Client: My target is a DUF2726 domain-containing protein from Enterobacteriaceae, possibly just one domain of it, and my binder is a nanobody.

Target: MDTKLRQLMSDEELEFFSHLTRLCPEGMIPLARIKLTEFVFPLAEYGTDLFYHDFKELNKLTVPFLIYSFKKKKPVCVIYYLKDNKVGFNDSLESWLENCQISLFKIESPKDLYLNEDFLSVLEGE

Starting nanobody: EVQLVESGGGVVQPGGSLRLSCVASRITFNIYFMAWYRQTPGNQRDWLATIARRGGAAYADSVKGRFTVSRDNAKNTVYLQMNSLRPEDTALYYCRDIKHGYWGQGTLVTVSS

Predicted complex (target, then binder):
């Protein structure tokens, strides 16, 4: 199998990511393009038909950006950057994340990060 | 409880410069996110800039390139350097602690010939 390099993020996404990096406090780090099933599992019991059915749905999604907290050992929010966002989105995603106490933010420009008090409050958490 | 005190306002001619300060007092901890706003009579407060403790900052389009926000964490102080001032920059200027929602009392800037 021959392979080639694929750009992980557009230039606009890289600029947006740089803003996330500059905003994060000590103990938090931004990550990009993380498969949802790396940190969200079905509630169904592992090994059952229901688990695998539900896992298949979750496994369709890769989130574009998240902020990880080392203190809480989990993501605290997921961020969609709407201007150039070609990553798949699911209408149920917000509820799936809420079940895991993870906030979802939809951001239209990098400046909106600095205006969004709910987002900034998540960064300074407990 | 946090007390935010703005200073550095005054009267200046168009094209002039001012440097505003916002000192956070009555605290034992550093405030992570600070913002500058301004308000003209009869209007809502307009966001100008936000700065994080580690220096990340962004600006409203109306002031980008003319205003610079900075901070001195050892002094719990945030600054707004305002250059190339215009009559429409005349306003009451506030700083704000984003997480806790505190506002200062404001400092008046008047740009008039």
């Amino acid at each position: 199998m021959d392979t080639k390099l694929r750009q992980l993020m557009s230039d606009e996404e890289l600029e947006f990511f740089s803003h996330l990096t500059r905003l994060c406090p000590e103990g938090m780090i931004p990550l990009a393009r993380i498969k949802l099933t790396e940190f969200v599992f079905p509630l169904a019991e592992y090994g059952t038909d229901l688990f695998y059915h539900d896992f298949k749905e979750l496994n369709k999604l890769t989130v574009p950006f998240l902020i990880y907290s080392f203190k809480k050992k989990k993501p605290v929010c997921v961020i969609y950057y709407l201007k150039d966002n070609k990553v798949g989105f699911n209408d149920s995603l917000e509820s799936w994340l809420e079940n895991c106490q993870i906030s979802l933010f939809k951001i239209e420009s990098p400046k909106d990060l600095y205006l969004n008090e709910d987002f900034l409050s998540v960064l300074e958490g407990e | 409880e946090v007390q935010l005190v703005e200073s550095g306002g005054g009267v200046v001619q168009p094209g002039g410069s001012l440097r505003l300060s916002c000192v956070a007092s009555r605290i034992t901890f550093n405030i992570y996110f600070m913002a500058w706003y301004r308000q003209t009579p009869g209007n809502q407060r307009d966001w100008l800039a936000t700065i994080a403790r580690r220096g990340g900052a962004a600006y409203a389009d109306s002031v980008k390139g003319r205003f610079t926000v900075s901070r001195d964490n050892a002094k719990n102080t945030v600054y707004l350097q305002m250059n190339s001032l215009r009559p429409e920059d005349t306003a009451l200027y506030y700083c704000r602690d984003i997480k806790h929602g505190y506002w200062g009392q404001g400092t008046l800037v008047t740009v008039s010939s």

How does it sit?

Consultant: All structures and binding effects here are computed, not measured. Numbering is sequential along each chain, with no antibody scheme.

The nanobody lies against target helices and a short loop. In its CDR1, Tyr32 meets target Cys24, Pro25 and Glu124, while Phe33 rests on Leu23, Leu120 and Leu123. CDR2's Thr50 and Ala58 contact target Tyr114. From the framework, Trp47 lies against target Lys111 and Leu115, and Asp61 pairs with Lys111. In CDR3, Arg96 forms a salt bridge with target Glu117, Ile98 touches Glu117 and Leu120, and Lys99 reaches Glu124.

Client: I'll name swaps by nanobody position. What about Lys99 to Ala? The lysine lies along target Glu124 and hydrogen-bonds to its backbone.

Consultant: Predicted binding is much stronger, making this mutant the running best. Ala99 touches target Leu120, binder Ile98 shifts from Glu117 to Leu115, and binder His100 meets Glu124. A small side chain probably lets CDR3 settle onto the leucines.

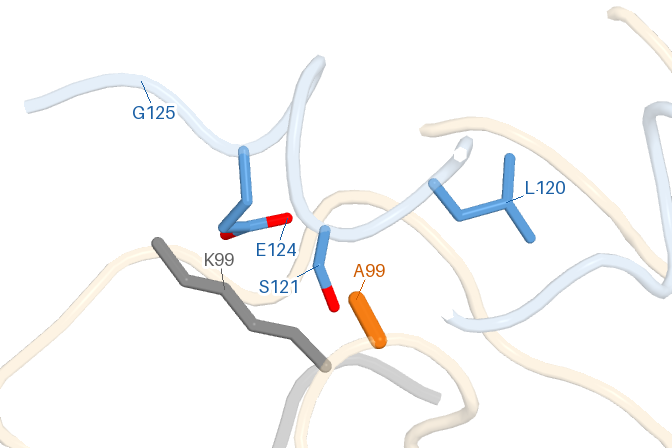
Lys99 to Ala near target Leu120 and Glu124, with the old side chain gray, the new one orange and target residues blue. Dashes in these pictures mark polar contacts in a single prediction; the text follows the consensus of the predictions, so the two can differ.

Client: In CDR2, Ala52 to Gly with Gly56 to Lys? Ala52 contacts target Leu23, and Gly56 grazes Arg22 and Tyr114.

Consultant: This is predicted to weaken binding greatly, so the running best stands. No reliable pose emerges. Losing a methyl against Leu23 could hurt, as could a positive charge near Arg22.

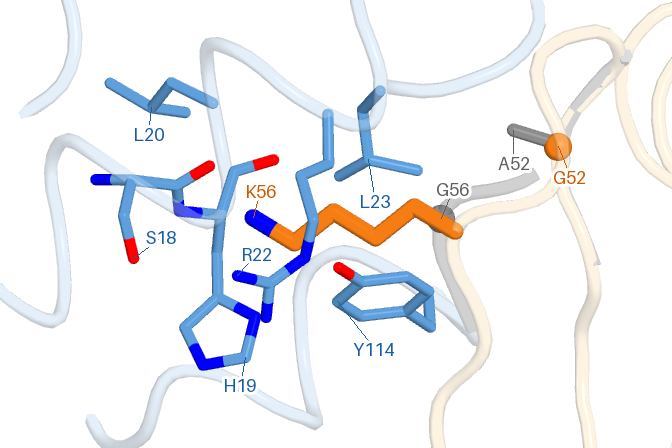
Ala52 to Gly and Gly56 to Lys, overlaid on the earlier design's pose, near target Arg22, Leu23 and Tyr114.

Client: Ala99 to Arg with His100 to Asn? They currently touch target Leu120 and Glu124, respectively.

Consultant: Predicted binding is far weaker, and neither stays. Arg99 forms a salt bridge with Glu124, but Asn100 finds no lasting partner and binder Ile98 leaves target Leu115. The new charge pair may not repay the lost hydrophobic contact.

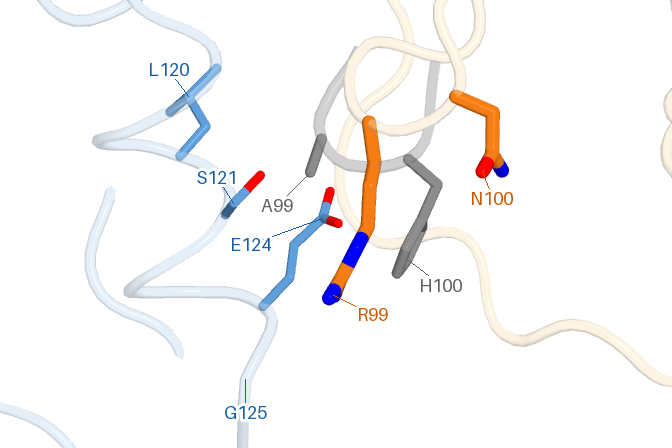
Ala99 to Arg and His100 to Asn beside target Leu120 and Glu124.

Client: Arg54 to Lys with Ile98 to Leu? CDR2's Arg54 bonds to the target Cys24 backbone and touches Pro25, while Ile98 sits on Leu115 and Leu120.

Consultant: The pair is predicted to impair binding and is dropped. Lys54 keeps the hydrogen bond but loses Pro25. Leu98 trades Leu115 for Glu117, and binder Ala99 comes off Leu120. Even similar side chains seem to alter the fit.

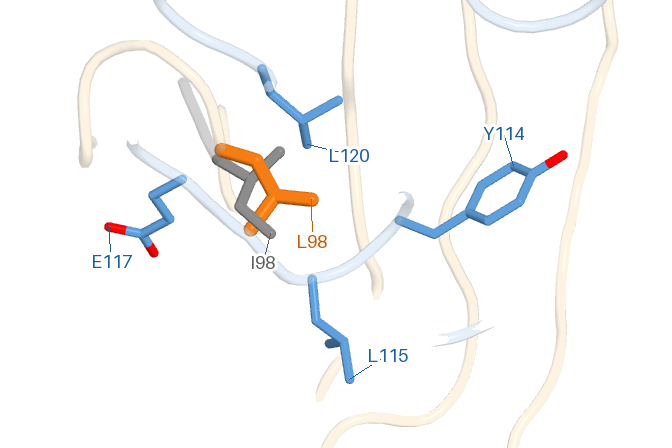
Ile98 to Leu among target Leu115, Glu117 and Leu120.

Client: Tyr32 to Ser with Thr50 to Lys? Tyr32 lies on target Pro25 and Glu124, and Thr50 touches Tyr114 and bonds to its backbone.

Consultant: Predicted binding is much weaker, so both are discarded. The model cannot place this mutant with confidence. Serine may cover too little surface, or lysine may crowd Tyr114.

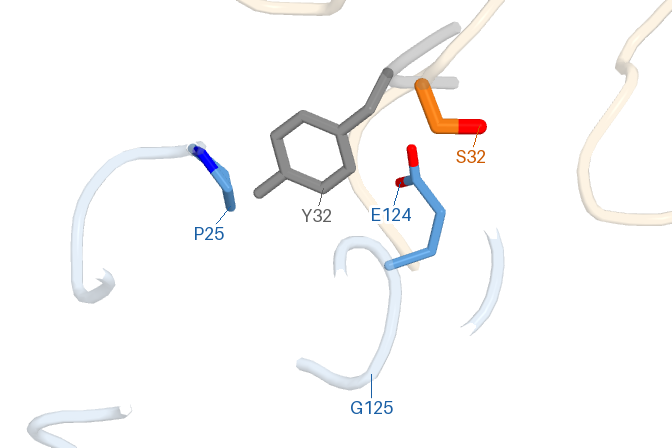
Tyr32 to Ser near target Pro25 and Glu124.

Client: And Tyr32 to Leu alone, at that same Pro25 and Glu124 patch?

Consultant: Predicted binding is essentially unchanged, and the running best keeps its tyrosine. Leucine touches both target residues too, suggesting that the ring and hydroxyl are dispensable.

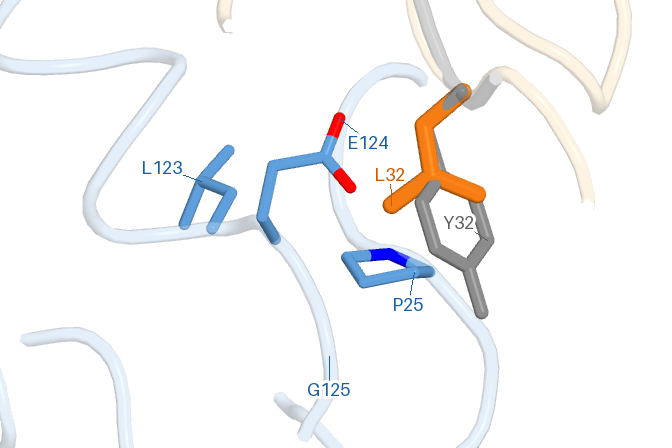
Tyr32 to Leu beside target Pro25 and Glu124.

Client: Asn30 to Glu with Phe33 to Trp? CDR1's Asn30 brushes target Glu124, and Phe33 covers Leu23, Leu120 and Leu123.

Consultant: Together they are predicted to weaken binding, so neither is kept. Trp33 retains the leucines, adds Pro25 and Glu124, and bonds to the Leu23 backbone, while Glu30 has no stable contact. The added contacts don't explain the loss, though Glu124 might repel Glu30.

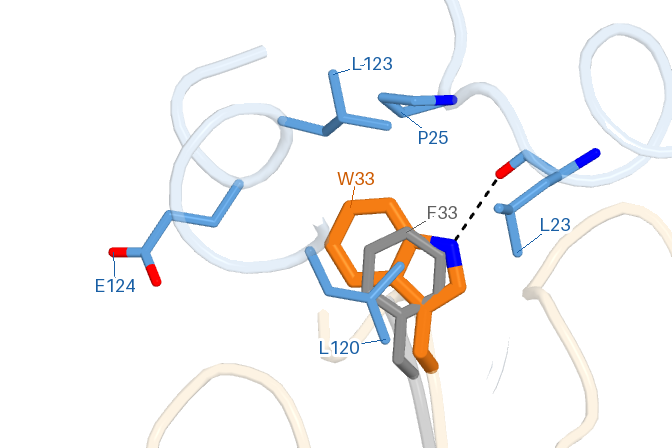
Phe33 to Trp among target Leu23, Pro25, Leu120 and Leu123.

Client: What of Phe33 to Leu alone, against those target leucines?

Consultant: Predicted binding is far weaker, and phenylalanine stays. There is no dependable pose. Being hydrophobic is apparently not enough, and the broad ring is probably needed to span the patch.

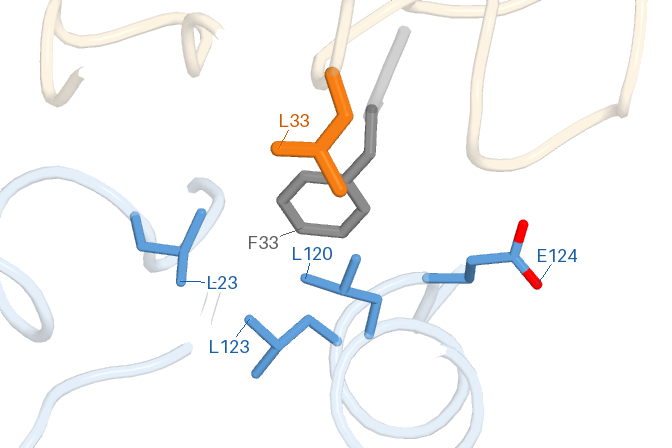
Phe33 to Leu near target Leu23, Leu120 and Leu123.

Client: Phe33 to Arg with Ala52 to Val? Both original residues touch target Leu23.

Consultant: This mutant is predicted to impair binding severely and is set aside. Its placement is uncertain. A charge likely suits the leucine patch poorly, and valine may add crowding.

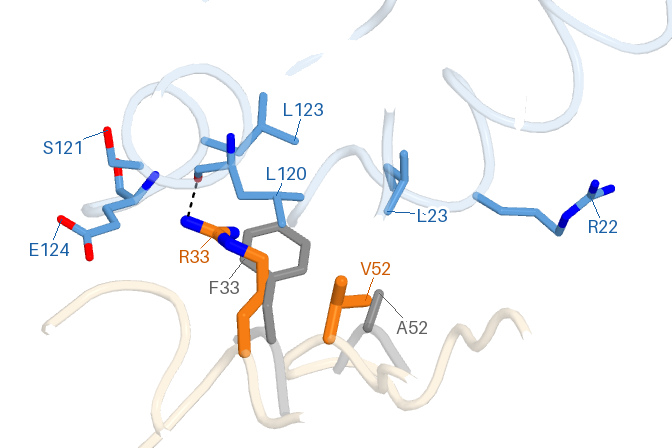
Phe33 to Arg and Ala52 to Val near target Leu23, Leu120 and Leu123.

Client: Asn30 to Ser, Gly56 to Arg and Ala99 to Thr? Asn30 skims target Glu124, Gly56 skims Arg22 and Tyr114, and Ala99 touches Leu120.

Consultant: Predicted binding is much weaker, leaving the running best as it is. Again no convincing pose appears. Positive charge near Arg22 and extra bulk at 99 are both plausible causes.

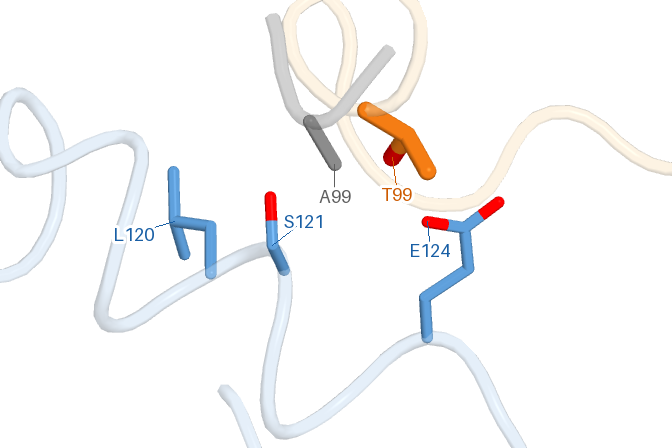
Ala99 to Thr near target Leu120, Ser121 and Glu124.

Client: Tyr32 to Asn, Phe33 to Ile and Gly56 to Glu? Tyr32 covers target Pro25 and Glu124, Phe33 covers the leucines, and Gly56 sits just off Arg22 and Tyr114.

Consultant: These are predicted to weaken binding sharply, and none is kept. Glu56 gains a salt bridge to Arg22 and a hydrogen bond to Tyr114. However, Asn32 loses Pro25, Ile33 loses Leu23, and CDR3 gives up hydrophobic contacts, which probably outweighs those gains.

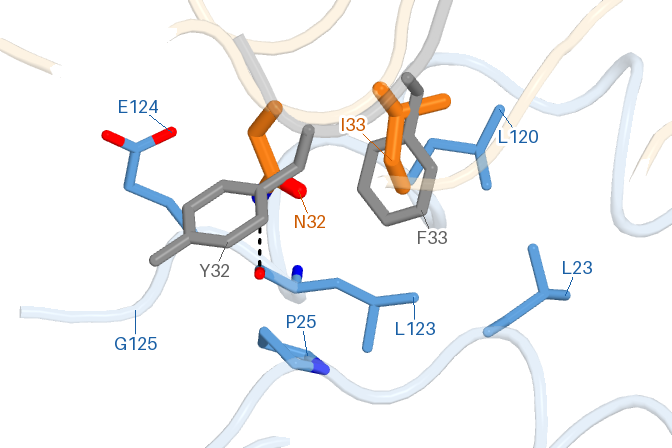
Tyr32 to Asn and Phe33 to Ile near target Leu23, Pro25 and Leu123.

Client: Asn30 to Arg, Tyr32 to Leu and His100 to Arg? All border target Glu124, Asn30 only lightly, and Tyr32 also touches Pro25.

Consultant: Predicted binding is stronger, and all three enter the running best. Arg100 forms a salt bridge with Glu124, Leu32 keeps its contacts and bonds to Glu124 through its own backbone, and Arg30 only grazes it. Since Leu32 alone is neutral, positive charge near Glu124 is a likely contributor.

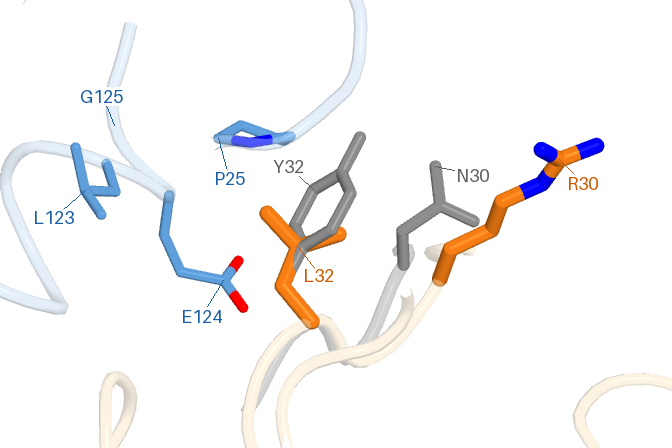
Tyr32 to Leu and Asn30 to Arg near target Pro25 and Glu124.

Client: In CDR2, Arg53 to Phe with Ala58 to Gly? Arg53 has no persistent target contact, and Ala58 rests on Tyr114.

Consultant: This is predicted to improve binding, and both join the running best. Phe53 makes no steady contact either. Gly58 only brushes Tyr114, but binder Trp47 now lies against that tyrosine, and Arg100 presses onto Glu124. Removing the methyl may make room for Trp47, though neither swap is tested alone.

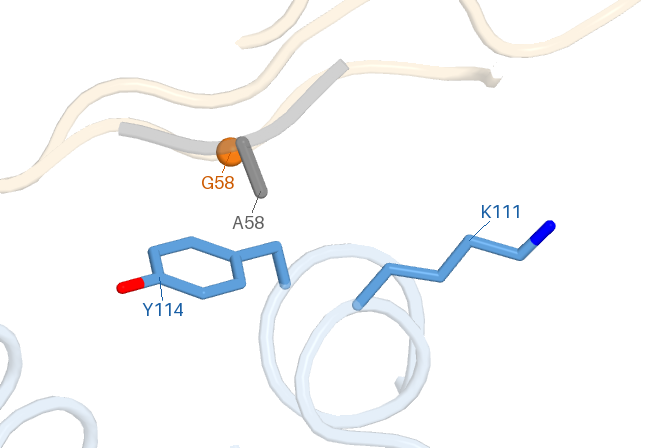
Ala58 to Gly beside target Lys111 and Tyr114.

Client: Arg30 to Asp with Ala99 to Arg? Arg30 grazes target Glu26 and Glu124. Ala99 now touches Leu120 and Glu124, and its backbone bonds to Ser121.

Consultant: Predicted binding is weaker, so neither carries forward. Arg99 bonds to the target Gly125 backbone but leaves Leu120, and binder Ile98 loses Leu115. A long residue at 99 again seems to displace CDR3, and Asp30 brings negative charge near Glu124.

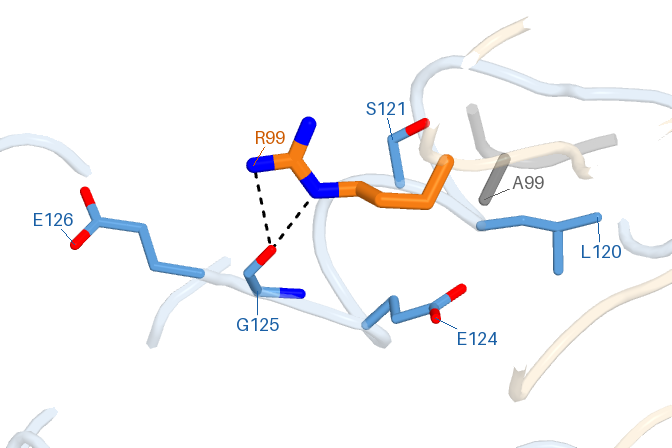
Ala99 to Arg near target Leu120, Ser121, Glu124 and Gly125.

Client: Asp97 to Lys? This CDR3 aspartate sits close to target Glu124, which is also negative.

Consultant: The swap is predicted to impair binding, and Asp97 remains. Lys97 does form a salt bridge with Glu124, but binder Ile98 loses Leu115, Ala99 loses Leu120, and Arg100 no longer lies against Glu124. The aspartate may support a loop shape worth more than the new charge pair.

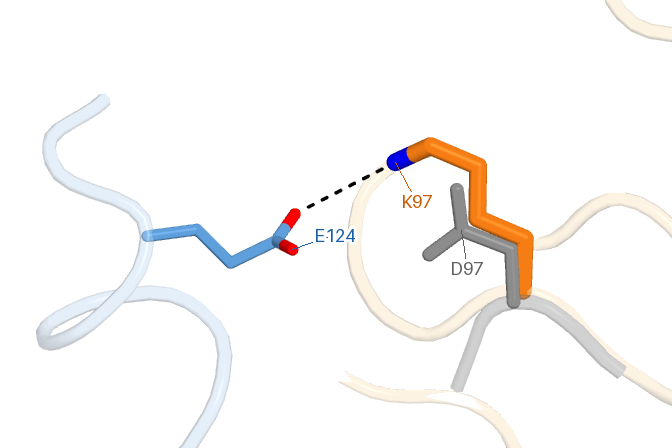
Asp97 to Lys beside target Glu124.

Client: Thr50 to Phe, Gly58 to Asn and Arg96 to His? Thr50 touches and hydrogen-bonds to target Tyr114, Gly58 skims it, and Arg96 pairs with Glu117.

Consultant: Predicted binding is far weaker, and the running best holds. Phe50 and Asn58 both touch Tyr114, but the hydrogen bond disappears. So do the salt bridges from position 96 to Glu117 and from binder Asp61 to Lys111. The added bulk probably cannot replace those polar anchors.

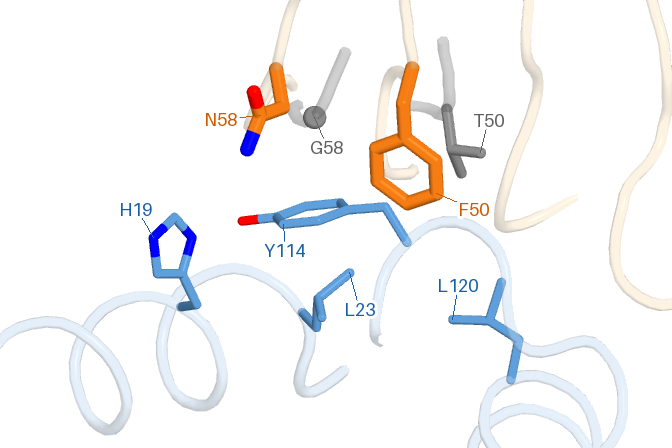
Thr50 to Phe and Gly58 to Asn near target Leu23 and Tyr114.

Client: Leu32 to Tyr, Arg54 to Asn and Gly56 to Asp? Leu32 meets target Pro25 and Glu124, Arg54 bonds to the Cys24 backbone, and Gly56 brushes Arg22 and Tyr114.

Consultant: Predicted binding is about the same, so these are not adopted. Tyr32 keeps leucine's contacts, Asn54 bonds to the Arg22 backbone instead, and Asp56 pairs with Arg22 and bonds to Tyr114. Meanwhile binder Ala52, Ile98 and Ala99 each lose a leucine contact, so gains and losses may cancel.

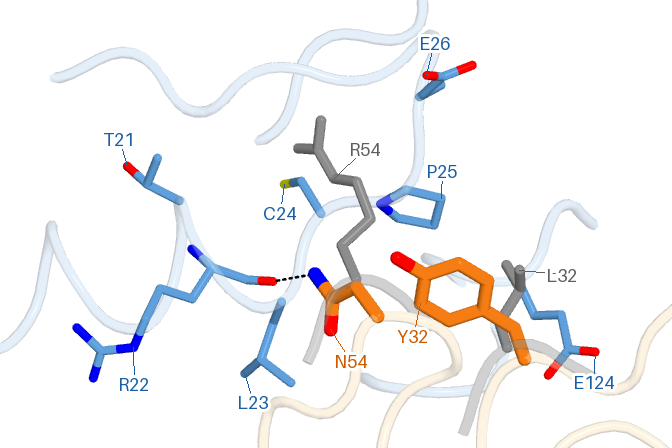
Leu32 to Tyr and Arg54 to Asn near target Arg22, Cys24, Pro25 and Glu124.

Client: Which design is best overall?

Consultant: The one carrying Arg30, Leu32, Phe53, Gly58, Ala99 and Arg100. Its predicted binding is much stronger than the starting design's, and its interface is modelled with confidence.

Final nanobody: EVQLVESGGGVVQPGGSLRLSCVASRITFRILFMAWYRQTPGNQRDWLATIAFRGGAGYADSVKGRFTVSRDNAKNTVYLQMNSLRPEDTALYYCRDIARGYWGQGTLVTVSS

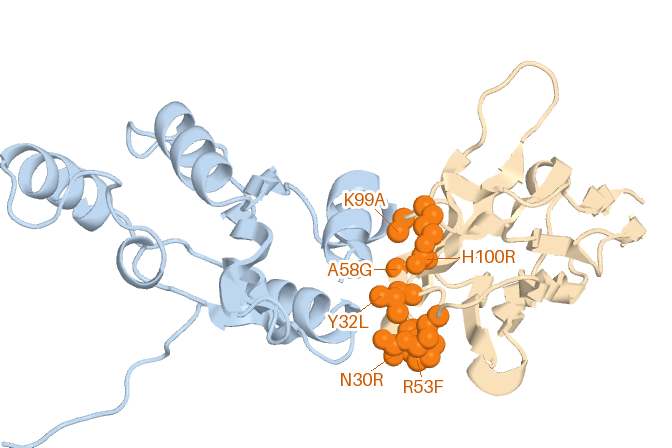
The whole final complex, with the target pale blue, the binder pale orange and side chains that differ from the start as orange spheres.

Client: So what does this target want from a binder?

Consultant: The predictions favor close cover of its Leu23, Leu115, Leu120 and Leu123. On the binder, that means phenylalanine at 33, isoleucine at 98 and small alanines at 52 and 99. Leucine or tyrosine at 32 covers target Pro25, while Trp47 and Thr50 hold target Tyr114, with glycine at 58 perhaps leaving room.

Around that core, the favored design pairs binder Asp61 with Lys111, Arg96 with Glu117 and Arg100 with Glu124, and Arg54 bonds to the Cys24 backbone.

The predictions argue against losing the ring at 33, long side chains at 99 and lysine at 97. Less certainly, because those swaps come in groups, they disfavor small polar residues at 32, bulk at 50, acids at 30 and positive charge at 56. Throughout, a new salt bridge brings no predicted gain when it comes at the cost of contact with the target's leucines.